# Shaping a minibinder against a WYL domain-containing protein

The target, a bacterial WYL domain-containing protein: MSTYDTIRDAILKKQHIYATYQGHRREFCPHAIGMKNGKPQALFYQFGGTSSKGPLIVGADENWRCITISGLSDVTSCSGVWYSADNHSTAQRCVGEIDVQIEV

The starting design, a 90-residue helical minibinder: MSEREEYRMIRELMEEAFREMEKELGKEAARRARRRVMEILRESPEARRKLLRSFRTVRAMVEGDEEFQKEVFKEYLIDEFKKVLKELSR

Co-folded model of the target and the binder:
């Protein structure tokens, strides 16, 4: 199953995505996937792992991650507690043509 | 980045957003939107805080691509400014 299909399925099942991005192992709640400027993009809420942005505070508005799918590796999914923030509508502009997204 | 610098960048991107609105909707619509948006920001600390938080959200979520950060934030601004213009036309 492709990375795209794995993330798409995780959105529909409201599952976590664990992945490596830019040298960081990250724990995500995927919120949307589709196309932006001709590239497959996904919107994630990062609740764990590390990033170039420093420490994560769960629930913070600044934990959204807008990622071109090709930059992800070692992608897996599993069930878990769902995390989000109340500024999802601002972050959603990450994905221009939405294929699937979390039901609000 | 200091809050003063953040607001400077926001104002620059707002001007770009108004220019795009002018191309799309005409000079009069863009001028009306600009006037009302500036009134709201002058009168509402809550609106200013929301604007800054939205800028920081977009900047944080696009790691390492400043031009894409600006593109996404301008799209956010245009959408918000169109809402303001729509309220004026009621």
């Amino acid at each position: 199953m492709s990375t795209y299909d794995t993330i798409r399925d995780a959105i529909l099942k409201k599952q976590h995505i664990y992945a490596t991005y830019q040298g960081h192992r990250r724990e995500f709640c995927p919120h949307a996937i589709g196309m932006k400027n001709g590239k497959p993009q996904a919107l994630f809420y990062q609740f764990g792992g590390t990033s170039s942005k420093g420490p994560l505070i769960v629930g913070a508005d600044e934990n959204w991650r807008c990622i071109t799918i090709s930059g992800l590796s070692d992608v897996t999914s599993c069930s878990g507690v769902w995390y989000s923030a109340d500024n999802h509508s601002t972050a959603q502009r990450c994905v221009g043509e939405i294929d699937v997204q979390i039901e609000v | 980045m200091s809050e003063r610098e953040e607001y400077r960048m926001i104002r620059e991107l707002m001007e770009e957003a108004f220019r795009e609105m002018e191309k799309e909707l005409g000079k009069e619509a863009a001028r009306r939107a600009r006037r009302r948006v500036m009134e709201i920001l002058r009168e509402s600390p809550e609106a200013r805080r929301k604007l800054l938080r939205s800028f920081r959200t977009v900047r944080a979520m696009v790691e390492g691509d400043e031009e894409f950060q600006k593109e996404v934030f301008k799209e956010y601004l245009i959408d918000e400014f169109k809402k303001v213009l729509k309220e004026l036309s009621r």

The site centers on a target strand carrying W64, R65 and C66, where binder M61 sits at the end of helix 3. From the following loop, binder E63 pairs with target R26 and R65, while helix 4 runs past target K36, N37 and R93.

All structures and binding effects here are computed, not measured. Each candidate makes one or more swaps in the reference, the best design so far.

## Helix 3 and its neighbors on helix 4

Introduced into the binder, R to Q at position 56 gives a predicted affinity that is severely compromised. The arginine only grazes target E62, and glutamine finds no lasting partner. Losing a positive charge near an acidic loop may matter, but these contacts do not explain so large a drop.

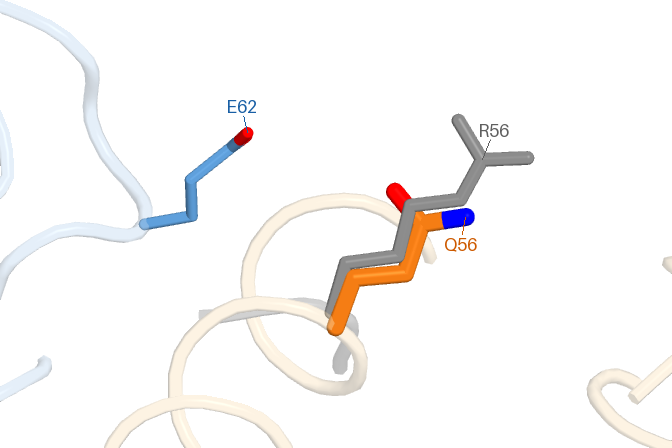
R to Q at position 56 beside target E62, with the old side chain gray, the new one orange and the target blue. Throughout, dashed lines are the polar contacts of just the one model drawn; the description keeps to bonds found in a majority of the models.

Combining M to F at position 61, E to L at position 71 and D to E at position 79 seems to diminish modelled affinity sharply. The original residues engage the target's central strand, N37 and R93, respectively, but the candidate cannot be placed reliably. A rigid ring may fit poorly where methionine bends, though any of the swaps could be responsible.

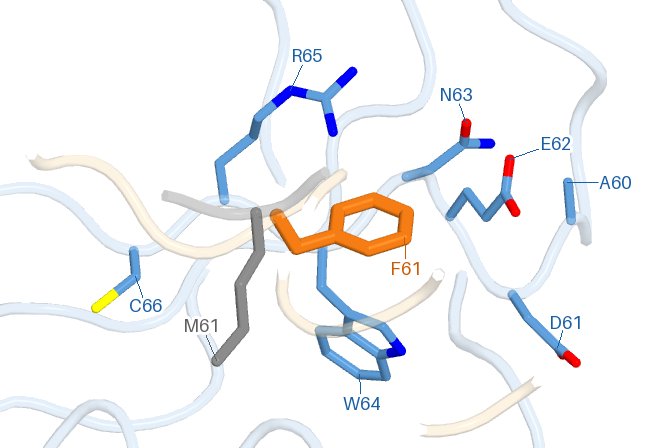
M to F at position 61, laid onto the earlier pose, with target W64, R65 and C66.

With Y to I at position 76 in place, predicted binding rises. The tyrosine lies against target T90 and R93; isoleucine keeps the R93 contact, and binder T57 now meets target T90. The smaller side chain may let helix 3 settle closer. This candidate becomes the reference.

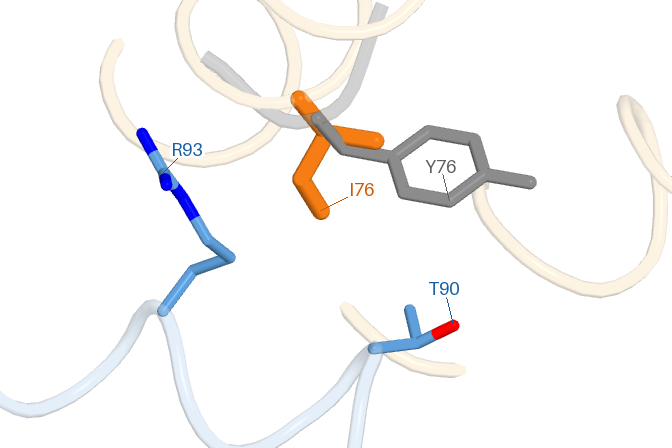
Y to I at position 76, with target T90 and R93.

The next candidate carries R to L at position 56, V to N at position 62 and E to D at position 75, and the computed effect is unfavorable for binding. Binder D75 keeps the salt bridge to target K36, and binder N62 brushes target C66 as valine does. Position 56 loses its faint touch on target E62. Such small changes leave the cause unclear.

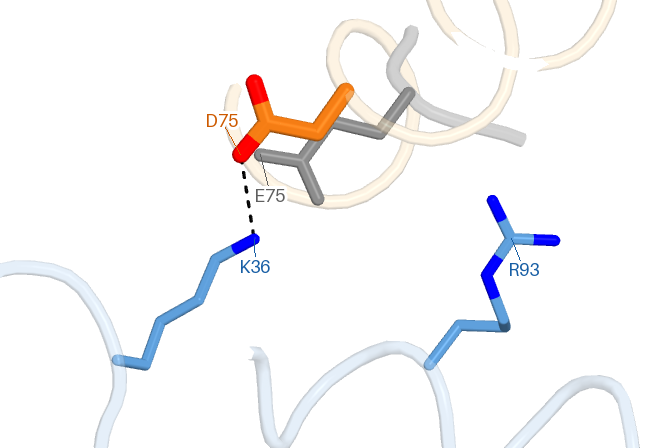
E to D at position 75, with target K36 and R93.

For F to E at position 68, the predicted verdict is worsened binding. The ring rests on target K36 and C66, whereas glutamate hardly reaches target Q41. Binder T57, M61 and E71 also lose contacts with target T90, C94 and N37, respectively, suggesting that in this reference the ring steadies its neighbors.

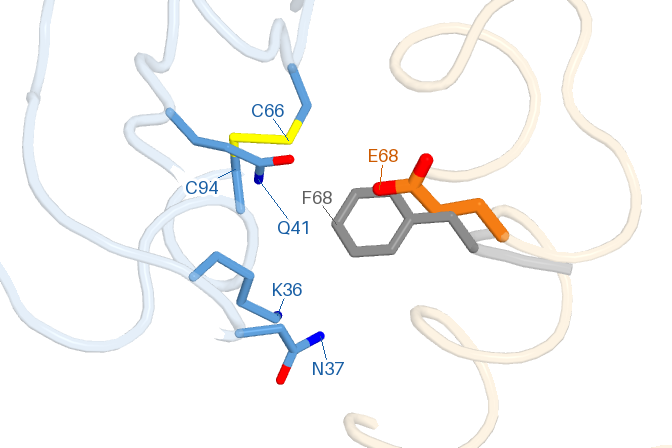
F to E at position 68, with target K36, Q41 and C66.

## The binder loop and the central strand

The variant with R to I at position 53, E to Y at position 63 and I to L at position 76 is, by the model's reckoning, a much weaker binder than the reference. No dependable pose emerges. The swaps remove the charges that pair position 53 with target D61 and position 63 with target R26 and R65, and reshape a side chain lying on target R93. Lost charge pairing is a plausible cause, but is not isolated.

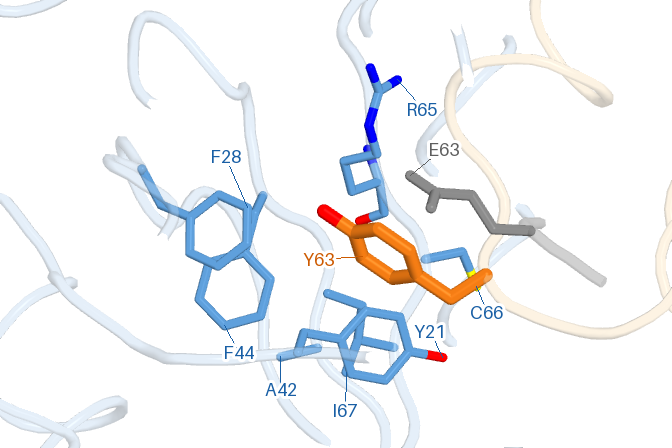
E to Y at position 63, laid onto the earlier pose, with target Y21, R65 and C66.

Introduced together, R to Q at position 56, E to L at position 63 and D to S at position 79 compromise predicted affinity. The binder shifts to a different pose, with its L63 against target Y21 and R65 and forming backbone hydrogen bonds to target W64 and C66. These apparently fail to repay the lost salt bridges to target R26, R65 and R93.

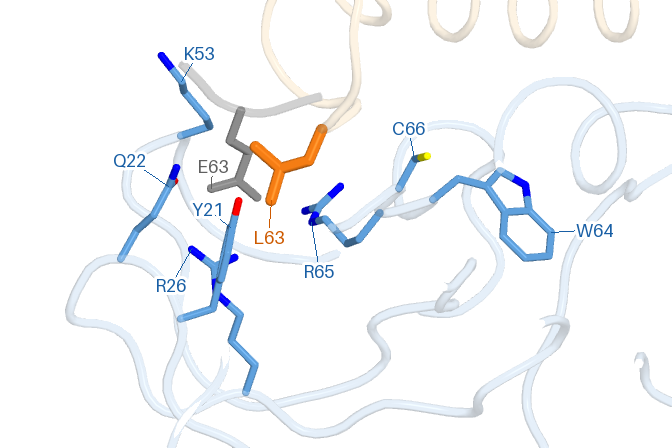
E to L at position 63, with target Y21, R26, W64, R65 and C66.

Swapping R to Y at position 56, A to Q at position 60 and M to I at position 61 seems to leave computed affinity about intact. Binder I61 keeps the backbone hydrogen bond to target C66 while its packing shifts toward target H88 and T90. Position 60 moves from target E62 to K53, and binder Y56 has no steady partner. New hydrogen bonds from binder E63 may offset lost links to target D61 and N87. The reference stays.

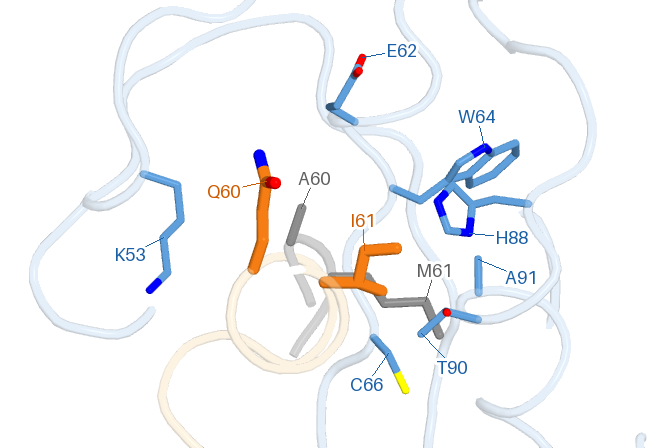
M to I at position 61 and A to Q at position 60, with target K53, C66, H88 and T90.

With M to K at position 61, E to A at position 63 and E to K at position 71 in place, predicted binding falls steeply, and the pose is uncertain. A charge replaces the methionine lying along the target strand, and the acids serving target R26, R65 and N37 disappear. This basic stretch of the target probably resists the added positive charge.

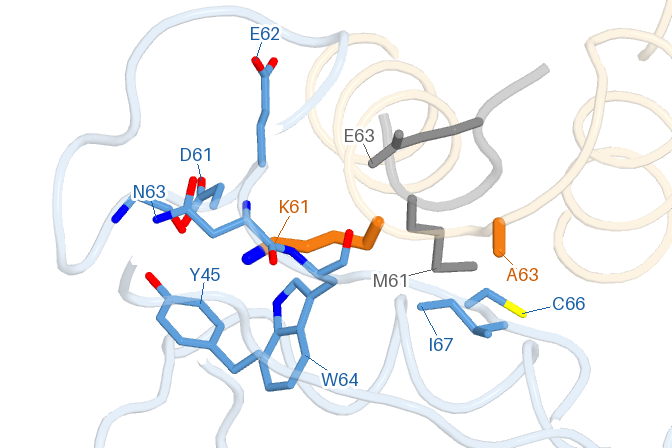
M to K at position 61 and E to A at position 63, laid onto the earlier pose, with target W64, C66 and I67.

## The flanks around target K36 and T90

For V to Q at position 62, E to D at position 71 and E to M at position 75, the computed effect on binding is strongly unfavorable. The shorter binder D71 no longer bonds to target N37, and uncharged M75 cannot form the salt bridge to target K36. Binder Q62 adds only glancing contacts. Helix 4 may be losing its polar hold, although the central contacts also thin.

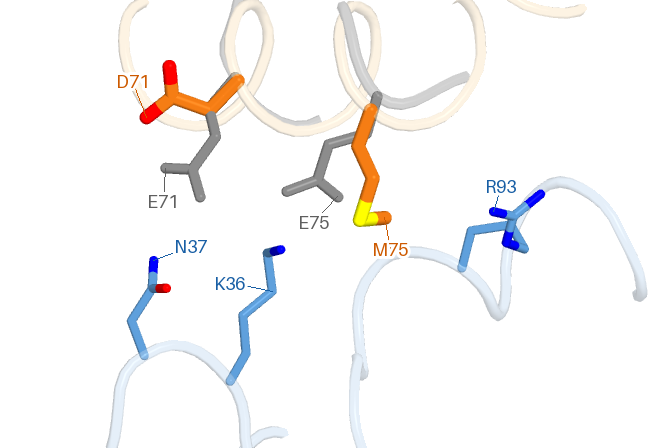
E to M at position 75 and E to D at position 71, with target K36, N37 and R93.

The predicted verdict on T to N at position 57, E to D at position 63 and D to W at position 79 is greatly worsened binding. Binder D63 pairs with target K53 instead of R26 and R65, suggesting that reach matters as well as charge. Binder W79 gains packing but gives up the salt bridge to target R93, and position 57 leaves target N87 and T90 for E62. All three could contribute.

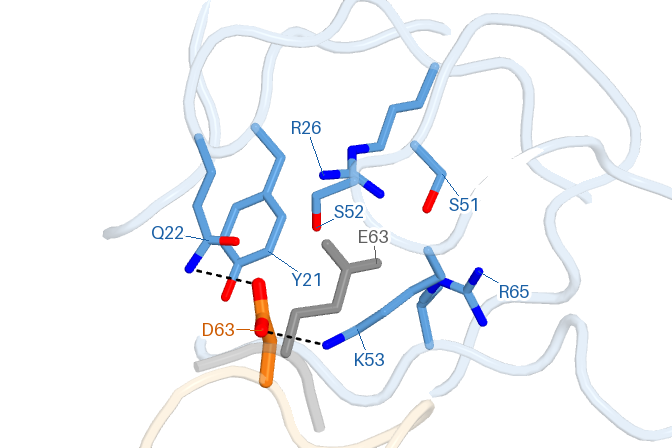
E to D at position 63, with target R26, K53 and R65.

The variant with F to Y at position 55, T to I at position 57 and V to I at position 72 is, by the model's reckoning, a stronger binder than the reference. Binder I57 trades a hydrogen bond to target N87 for packing across target D61, H88 and T90. Binder I72 lightly touches more of the target, while position 55 stays out of contact. Broader nonpolar packing may explain the gain, and all three swaps carry forward.

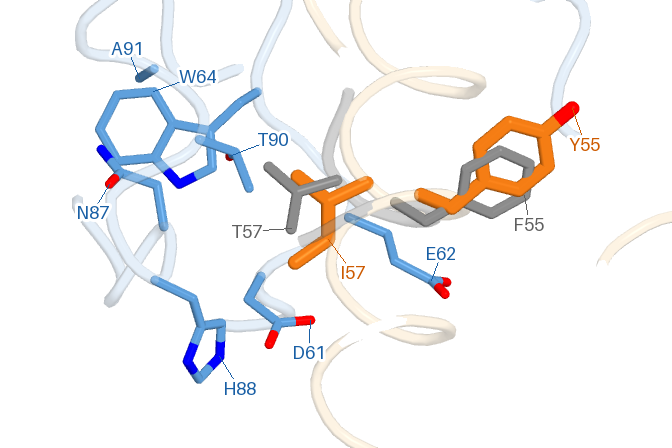
T to I at position 57 and F to Y at position 55, with target D61, N87, H88 and T90.

Introduced into this reference, M to V at position 61, F to Q at position 68 and E to D at position 75 badly compromise predicted affinity. Valine keeps the backbone bond to target C66 but loses packing on target C66 and A91. Glutamine exchanges the ring's packing for a hydrogen bond to target Q41, and this time aspartate misses target K36. The losses may add up.

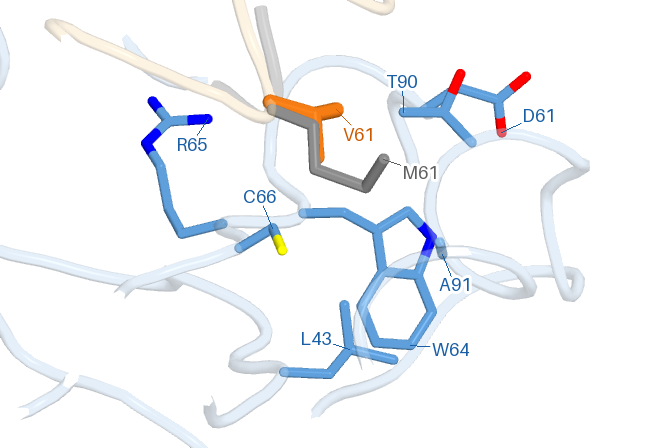
M to V at position 61, with target W64, R65, C66 and A91.

## Polar contacts with the target's loops

Swapping E to Q at position 71 seems to leave modelled affinity essentially intact. Both side chains hydrogen-bond to target N37, so length and polarity appear to matter more than charge. The reference keeps its glutamate.

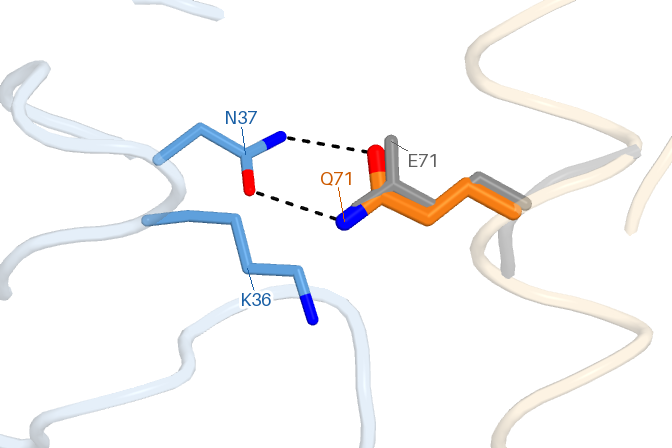
E to Q at position 71, with target K36 and N37.

With R to T at position 53 in place, predicted binding stays roughly level. Salt bridges to target D61 and E62 give way to light touches on target D61 and N87. Those bridges may earn little because water competes for the charges. The swap is not kept.

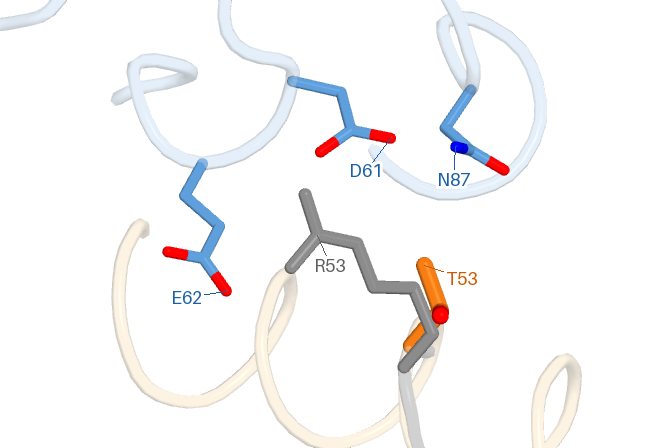
R to T at position 53, with target D61, E62 and N87.

For R to K at position 56, E to L at position 63 and E to V at position 71, the expected effect on binding is highly unfavorable. Leucine keeps only the packing on target K53, losing the polar links to target Q22, R26, S52 and R65. Valine cannot hydrogen-bond to target N37, and neither residue at position 56 has a steady contact. The lost polar bonds are the likeliest cause.

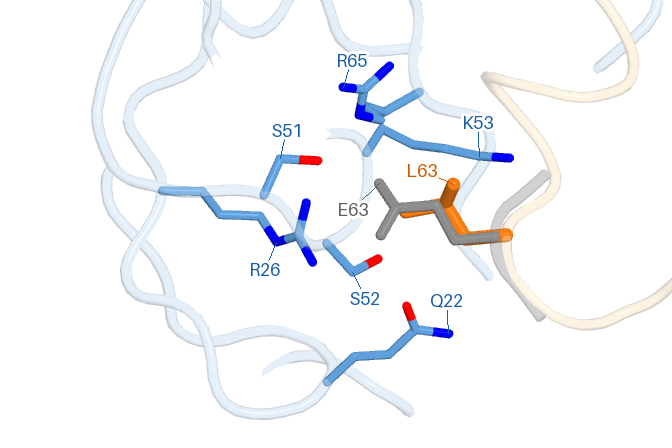
E to L at position 63, with target Q22, R26, S52, K53 and R65.

The predicted verdict on Y to W at position 7, F to E at position 68 and V to I at position 84 is improved binding, and all three swaps are kept. Binder E68 replaces ring packing on target K36, Q41 and C66 with a hydrogen bond to Q41. Positions 7 and 84 have no lasting target contact before or after. Since the same glutamate swap fares worse alone in an earlier reference, its effect may depend on the surrounding sequence, or the other swaps may outweigh it by steadying the fold.

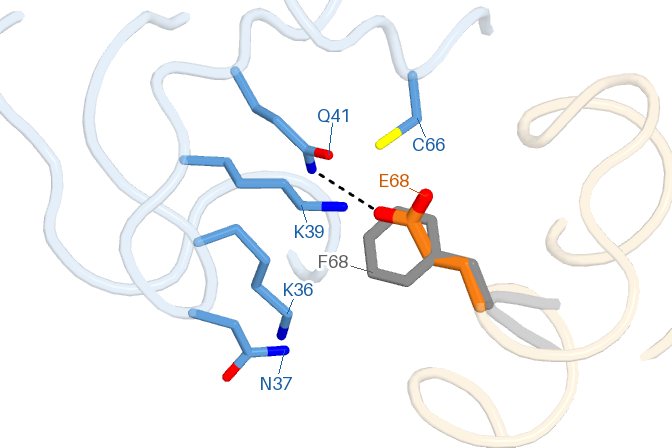
F to E at position 68, with target K36, Q41 and C66.

## The whole interface

The best design overall: MSEREEWRMIRELMEEAFREMEKELGKEAARRARRRVMEILRESPEARRKLLRSYRIVRAMVEGDEEEQKEIFKEILIDEFKKILKELSR

It carries W7, Y55, I57, E68, I72, I76 and I84. It is predicted to bind far better than the start, with a confidently modelled interface.

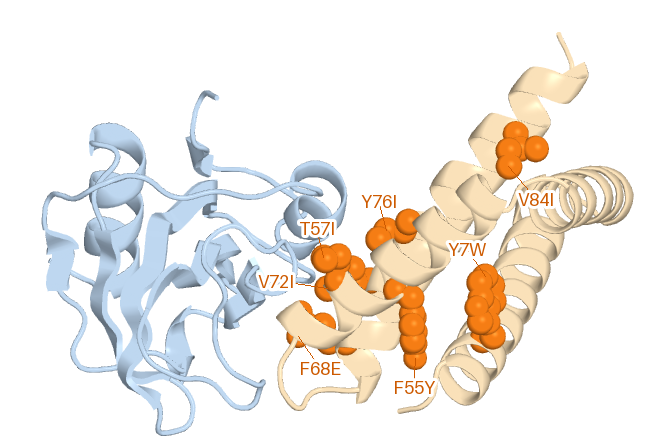
The final complex, with the target pale blue, the binder pale orange and the changed side chains as orange spheres.

The predictions favor a center built on binder M61, which packs along the target strand and bonds to the backbone of C66, and binder E63, which has the charge and reach for target R26 and R65. Isoleucine is tolerated at position 61 in one combination. Every candidate replacing binder E63 fares worse, though none changes it alone.

Around this center, they favor isoleucine at binder positions 57 and 76, against target T90 and R93, along with binder E75 and D79 facing target K36 and R93. Position 71 suits glutamate or glutamine, position 53 can spare its charge, and the choice at position 68 appears to depend on context. The predictions argue against shortening or removing the side chains that reach the target's basic residues, adding lysines near them, or assuming that a residue with little contact, such as binder R56, is free to change.